The target was the large ribosomal subunit protein uL10 from Candidatus Marinimicrobia, or possibly one domain of it: MPNTKNIQAVEVLEGKLSKASSAFFTDYMGLNSAELSILRTKFHEAGIEYRVVKNTLMAYTAKKLGFEGLENILQGPTAVALGYSDPTAAARVIKDFLKGVGKVKERPAVKGMIFDGDVYGADKFDVIANLPTKEELLARLLGGLQSPMQSVMSVLQAPMRDLVGVLTSLNESKN

The starting design was a helical minibinder of 71 residues: DFEEMEEEFRVVIRLARRDKEKAKREYKKLKRKHKRRLERMKRKGVSEELYDLYLLIFAEEVFRFRRVINS

Structure prediction before any mutation:
């Protein structure tokens, strides 16, 4: 029969991973307790859960949820950053930390991630971490359109869904 | 376009509440369709801002589906 503690641990991880918009698997080895405390505070301020995980339990849980390829990523000490809203927020926290406190040790080092429902290796981290916010992207797109002020006011008052559709149509017609 | 993608995912999300296996099959088709569209947008040289916005909205729709199918 399976170990009851392992069954319960898998159920907890399954609940968290199934609800997460993104997951970033990191190597934290080498960071001292002061550095880790700063990192945990930055994640908490961003609404990101950061926790050390047992690789075998996380790999089993991920496979159960249909995520393939994590076995190669989940090698060595692993902590996972779980985002539950903005799928890019954890990546930005990690990037900012690596520019400051984590710069010398180059930790936490991203080993892989789950984004948009798929598993990615470390090579995709820079792309995701450097994505602008939706608000910034909308502002840049609106700034590039030569619209009368009244048309801009109408777009700003529309639901986000309709706004995105209008911007796409305008951009395509310019080609 | 974005509106088409949102409507397609809305339909599949509603289906997921009634028939999860059929919804998973339709979801896989939608995911593949829109990943191909993202690749086409990159090759055609659409603005980086438009590509990034489409990617973020796509990731958001995938997240909404996953929340429903795993609930």

The site on the target combined the region from Leu17 to Ser21, an acidic stretch around Asp116 and Asp118, and a largely helical segment from Leu131 to Gln157, where hydrophobic side chains lay beside the basic Lys134 and Arg140. Nothing was tested in the laboratory, and all structures and effects on binding were computed by a model. Mutations refer throughout to the binder.

## Round 1: positions 6 and 53

Glu6 to Tyr with Leu53 to Ile ranked worse than the starting design, which remained the current lead. The mutations put an aromatic ring on the first helix and a β-branched side chain on the third. Neither design could be placed reliably on the target, so contacts offered no explanation.

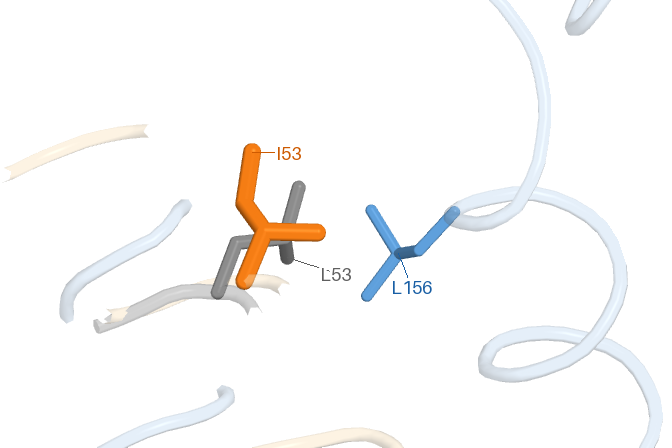
Leu53 to Ile near target Leu156, with the old binder laid onto the new pose, the old side chain gray, the new one orange and the target blue. The close-ups each come from a single predicted structure, whose polar contacts are dashed; the description keeps to bonds found in a majority of the models.

## Round 2: positions 3 and 31

Glu3 to Ala and Lys31 to Gly were together expected to hurt binding and were dropped. Again there was no dependable pose to interpret, although glycine may have destabilized the second helix.

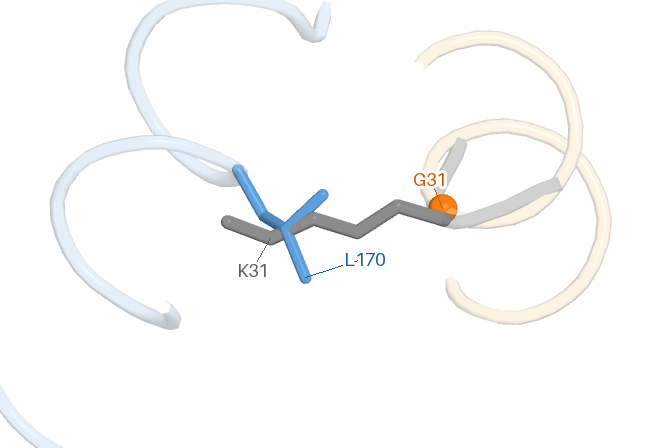
Lys31 to Gly with target Leu170, the old binder overlaid on the new pose.

## Round 3: positions 2 and 63

With Phe2 to Ile and Phe63 to Thr, the design was far more likely to bind, by the model, and became the current lead. A well-defined pose emerged, in which Thr63 on the third helix rested against target Ser21, while Ile2 made no lasting contact. A small polar residue plausibly suited that spot better than a bulky ring, though the mutations were not separated.

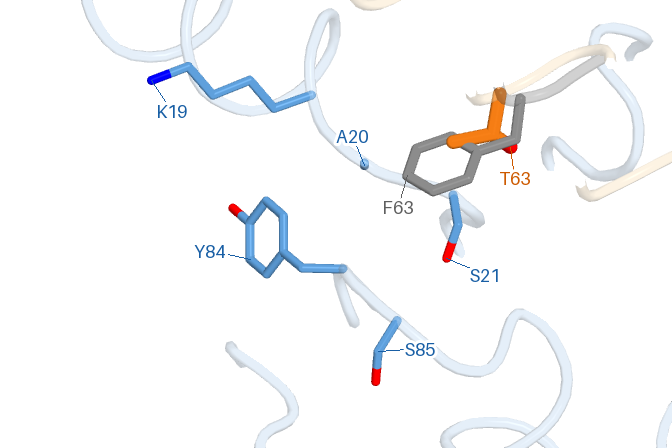
Phe63 to Thr among target Lys19, Ala20, Ser21, Tyr84 and Ser85.

## Round 4: positions 5, 6 and 30

The modelled interface deteriorated under Met5 to Ile, Glu6 to Phe and Leu30 to Ala, and none was kept. These positions had no persistent target partner before or after. Binder Leu56 gained packing against target Lys134, which did not explain the decline.

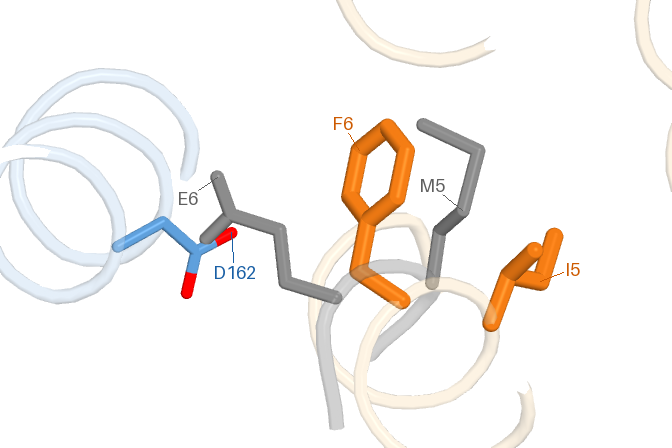
Glu6 to Phe and Met5 to Ile with target Asp162, the old binder overlaid on the new pose.

## Round 5: positions 52 and 54

Asp52 to Asn and Tyr54 to Phe were predicted to diminish binding, leaving the current lead in place. Residue 52 still lay against target Leu131 and Leu137, residue 54 remained unengaged, and binder Leu56 again gained contact with target Lys134. The lost charge or hydroxyl may have mattered, but the contacts did not show how.

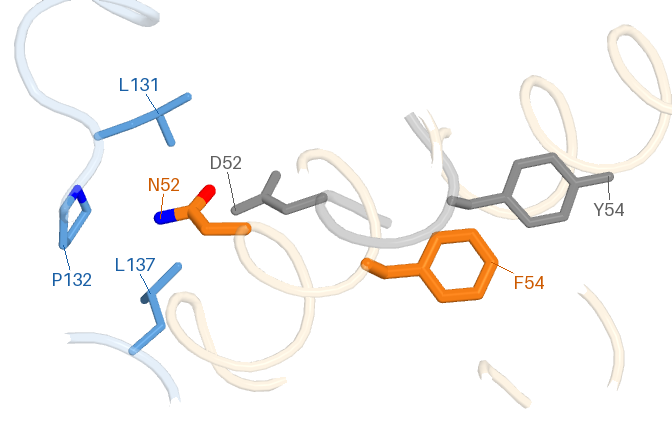
Asp52 to Asn and Tyr54 to Phe with target Leu131, Pro132 and Leu137.

## Round 6: positions 6 and 54

Combining Glu6 to Phe with Tyr54 to Phe ranked worse, and the pair was discarded. Unlike the glutamate, Phe6 reached target Met160 and Arg161, and binder Ile57 also met Met160. However, binder Arg10 came near the similarly charged target Arg161, and binder Leu53 lost target Lys134, costs that may have outweighed the new packing.

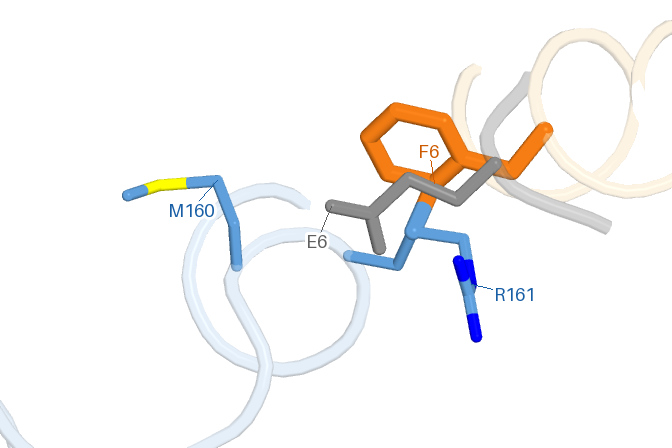
Glu6 to Phe beside target Met160 and Arg161.

## Round 7: positions 54 and 61

Tyr54 to Phe and Glu61 to Ala made binding less likely, by the model, and were not retained. Neither position touched the target consistently in either design, but binder Glu60 lost its packing against target Lys134, suggesting an indirect effect. Phe54 had now featured repeatedly in poorer designs, though never alone.

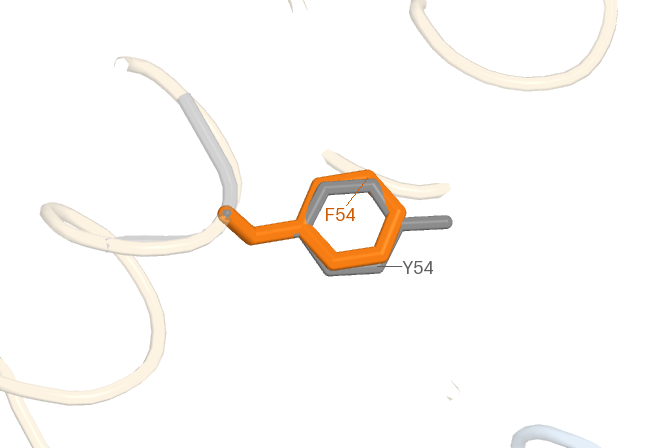
Tyr54 to Phe, the old binder overlaid on the new pose, with no target residue near enough to draw.

## Round 8: positions 50, 56 and 63

Leu50 to Ile, Leu56 to Ile and Thr63 to Arg ranked far worse and were rejected. In the current lead, Leu50 only grazed target Leu141 and Asn171, and Leu56 brushed the surface around target Lys134. The variant had no reliable pose. Arginine, like the original phenylalanine, may have been too large beside target Ser21, while isoleucine favors helices less than leucine does.

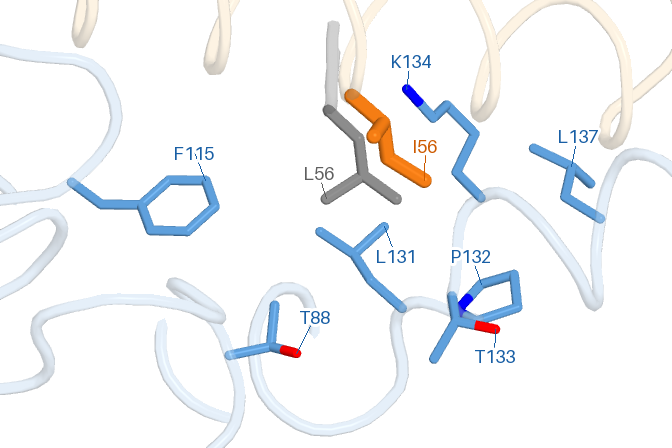
Leu56 to Ile with target Thr88, Phe115, Leu131 through Lys134, and Leu137.

## Round 9: positions 49, 57 and 70

Glu49 to Asp, Ile57 to Leu and Asn70 to His were predicted to boost binding, and all entered the current lead. Asp49 kept the packing against target Leu137, Arg140 and Leu141 and added a salt bridge to Arg140, perhaps because the shorter side chain positioned its charge better. Residue 57 exchanged target Lys134 for Val164, while His70 retained target Ser18 and also reached Leu65. Elsewhere, binder Glu3 met target Gly165, and binder Arg10 approached target Arg161, a possible repulsion. No single mutation could be credited.

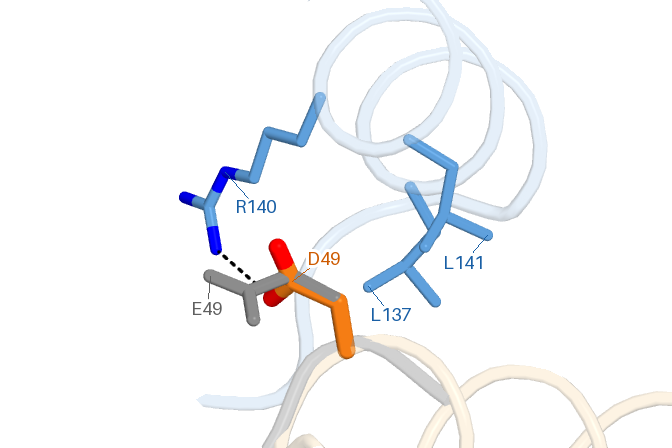
Glu49 to Asp beside target Leu137, Arg140 and Leu141.

## Round 10: positions 6 and 34

Glu6 to Phe with His34 to Ala improved the modelled interface, and both were carried forward. Position 6 traded a salt bridge with target Arg161 for hydrophobic packing against Val155, whereas position 34 had no regular partner either way. Binder Glu3 left target Gly165 for Ser151 and Ser154, hydrogen bonding to Ser151. Binder Ile2 lost target Val164, and binder Asp1 no longer sat near the like charge of target Glu172. Since Phe6 had also appeared in poorer designs, any benefit probably depended on Ala34 or the mutations of round 9.

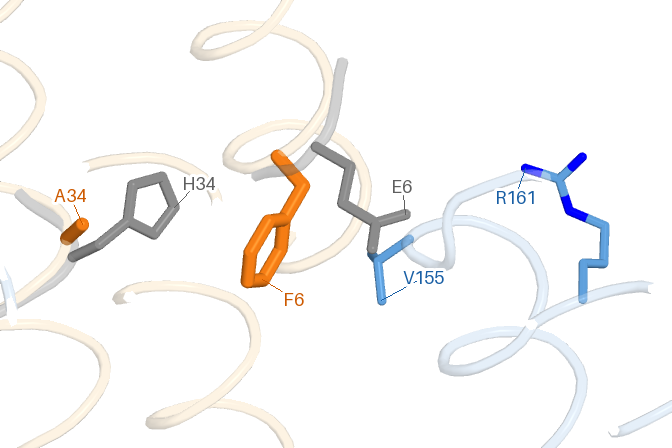
Glu6 to Phe and His34 to Ala with target Val155 and Arg161.

## Round 11: positions 49 and 56

Asp49 to Lys and Leu56 to Ser were expected to hurt binding severely and were set aside. The model could no longer settle on a pose. Lysine put a positive charge where Asp49 had paired with target Arg140, and serine removed the hydrophobic bulk that had lain against target Lys134. Either could have been responsible.

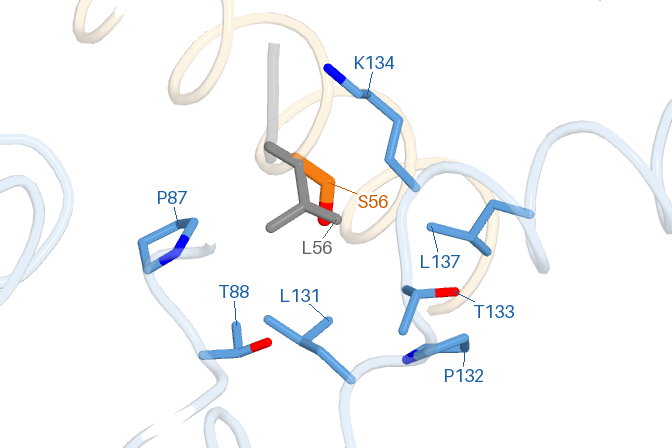
Leu56 to Ser, overlaid on the earlier pose, with target residues including Leu131, Lys134 and Leu137.

## Round 12: positions 35, 66 and 70

After Lys35 to Glu, Arg66 to Glu and His70 to Asn, the design was much less likely to bind, by the model, and the current lead stood. Lys35 had formed salt bridges with target Asp116 and Asp118 and a hydrogen bond with Tyr120. Arg66 had hydrogen bonded to the target backbone at Leu17 and Ala20 and leaned on Ser18 and Phe67. The variant lacked a clear pose, more plausibly through the charge reversals than through Asn70, which earlier well-placed designs had carried.

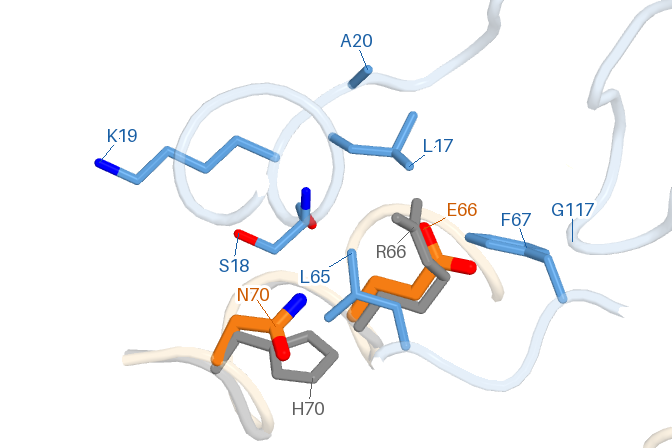
Arg66 to Glu and His70 to Asn, overlaid on the earlier pose, with target residues including Leu17, Ser18, Leu65 and Phe67.

## Round 13: positions 35, 49 and 56

Predicted binding diminished sharply with Lys35 to Glu, Asp49 to Glu and Leu56 to Glu, so none was adopted. The binder's placement became uncertain. Glu35 was probably repelled by target Asp116 and Asp118, and Glu56 replaced leucine's packing against target Lys134 with a charge in partly hydrophobic surroundings. Glu49 had earlier been tolerated, though without the salt bridge to target Arg140.

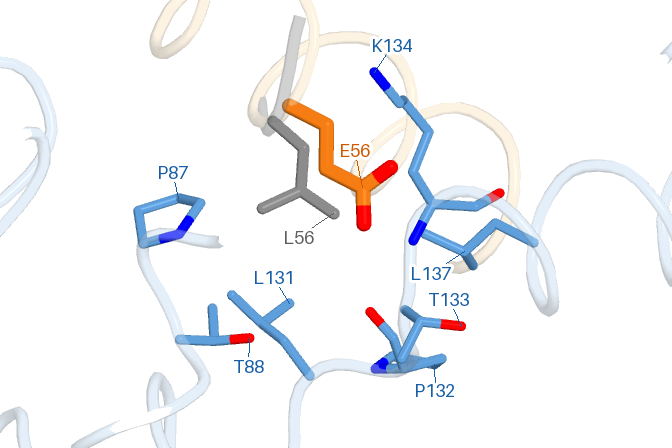
Leu56 to Glu, overlaid on the earlier pose, with target residues including Pro87, Leu131 and Lys134.

## Round 14: positions 31 and 66

Lys31 to Tyr with Arg66 to His ranked far below the current lead, which was retained. No trustworthy pose remained. Lys31 had formed a salt bridge with target Asp118 and a hydrogen bond to the backbone of Gly117. Tyrosine could not supply that charge, and histidine was probably too short to reproduce arginine's bonds to target Leu17 and Ala20.

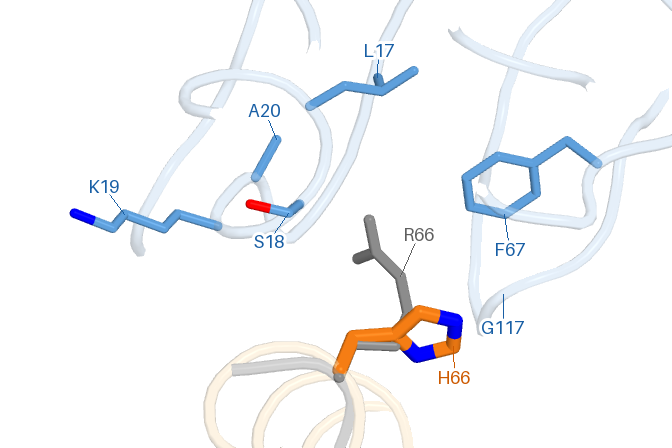
Arg66 to His, overlaid on the earlier pose, with target Leu17 through Ala20, Phe67 and Gly117.

## Round 15: positions 3 and 56

With Glu3 to Lys and Leu56 to Arg, the modelled interface deteriorated greatly, and the pair was dropped. The variant had no settled position on the target. Lysine could not accept the hydrogen bond that Glu3 had made with target Ser151, and Arg56 may have been repelled by target Lys134, against which leucine had packed.

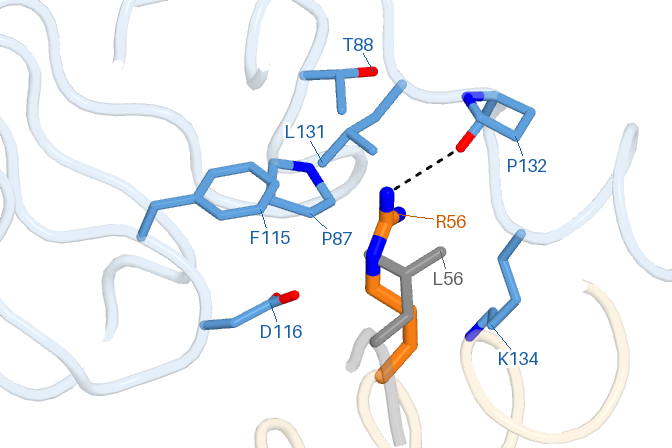
Leu56 to Arg with target residues including Phe115, Asp116, Leu131 and Lys134.

## The final design

The best design came from round 10 and ranked far better than the start. It carried Phe2 to Ile, Glu6 to Phe, His34 to Ala, Glu49 to Asp, Ile57 to Leu, Phe63 to Thr and Asn70 to His: DIEEMFEEFRVVIRLARRDKEKAKREYKKLKRKAKRRLERMKRKGVSEDLYDLYLLLFAEEVTRFRRVIHS

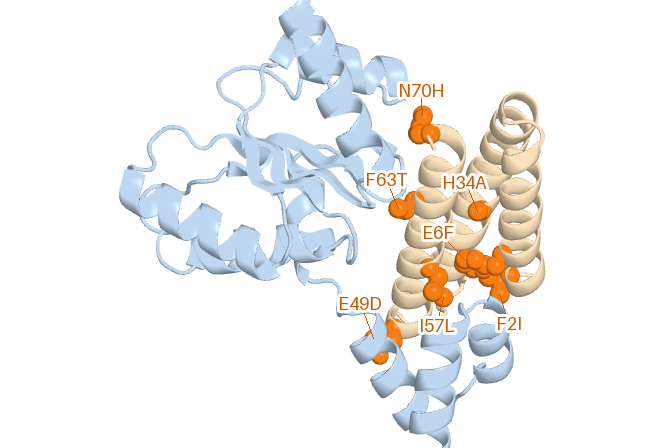
The final complex, with the target pale blue, the binder pale orange and side chains that differ from the start as orange spheres.

The predictions favored an interface carried mainly by the binder's third helix. Its Leu50, Leu53, Leu56 and Leu57 covered the target surface that included Lys134, Leu137, Leu141 and Leu156, flanked by binder Asp49 and Glu60, which paired with target Arg140 and Lys134. Further along, the favored binder had a small Thr63 against target Ser21, long Arg66 and Arg67 side chains bonding to the target backbone, and His70 against target Ser18 and Leu65. The second helix offered positive Lys31 and Lys35 to the target's acidic stretch. Binder Glu3 and Tyr54 hydrogen bonded to target Ser151, while binder Phe6 and Arg10 engaged target Val155.

Because mutations always came in groups, the preferences at single positions remained inferences. Within that limit, the predictions argued against bulk at binder position 63, replacing Leu56, removing the Tyr54 hydroxyl, and losing or reversing the charges at positions 3, 31, 35, 49 and 66.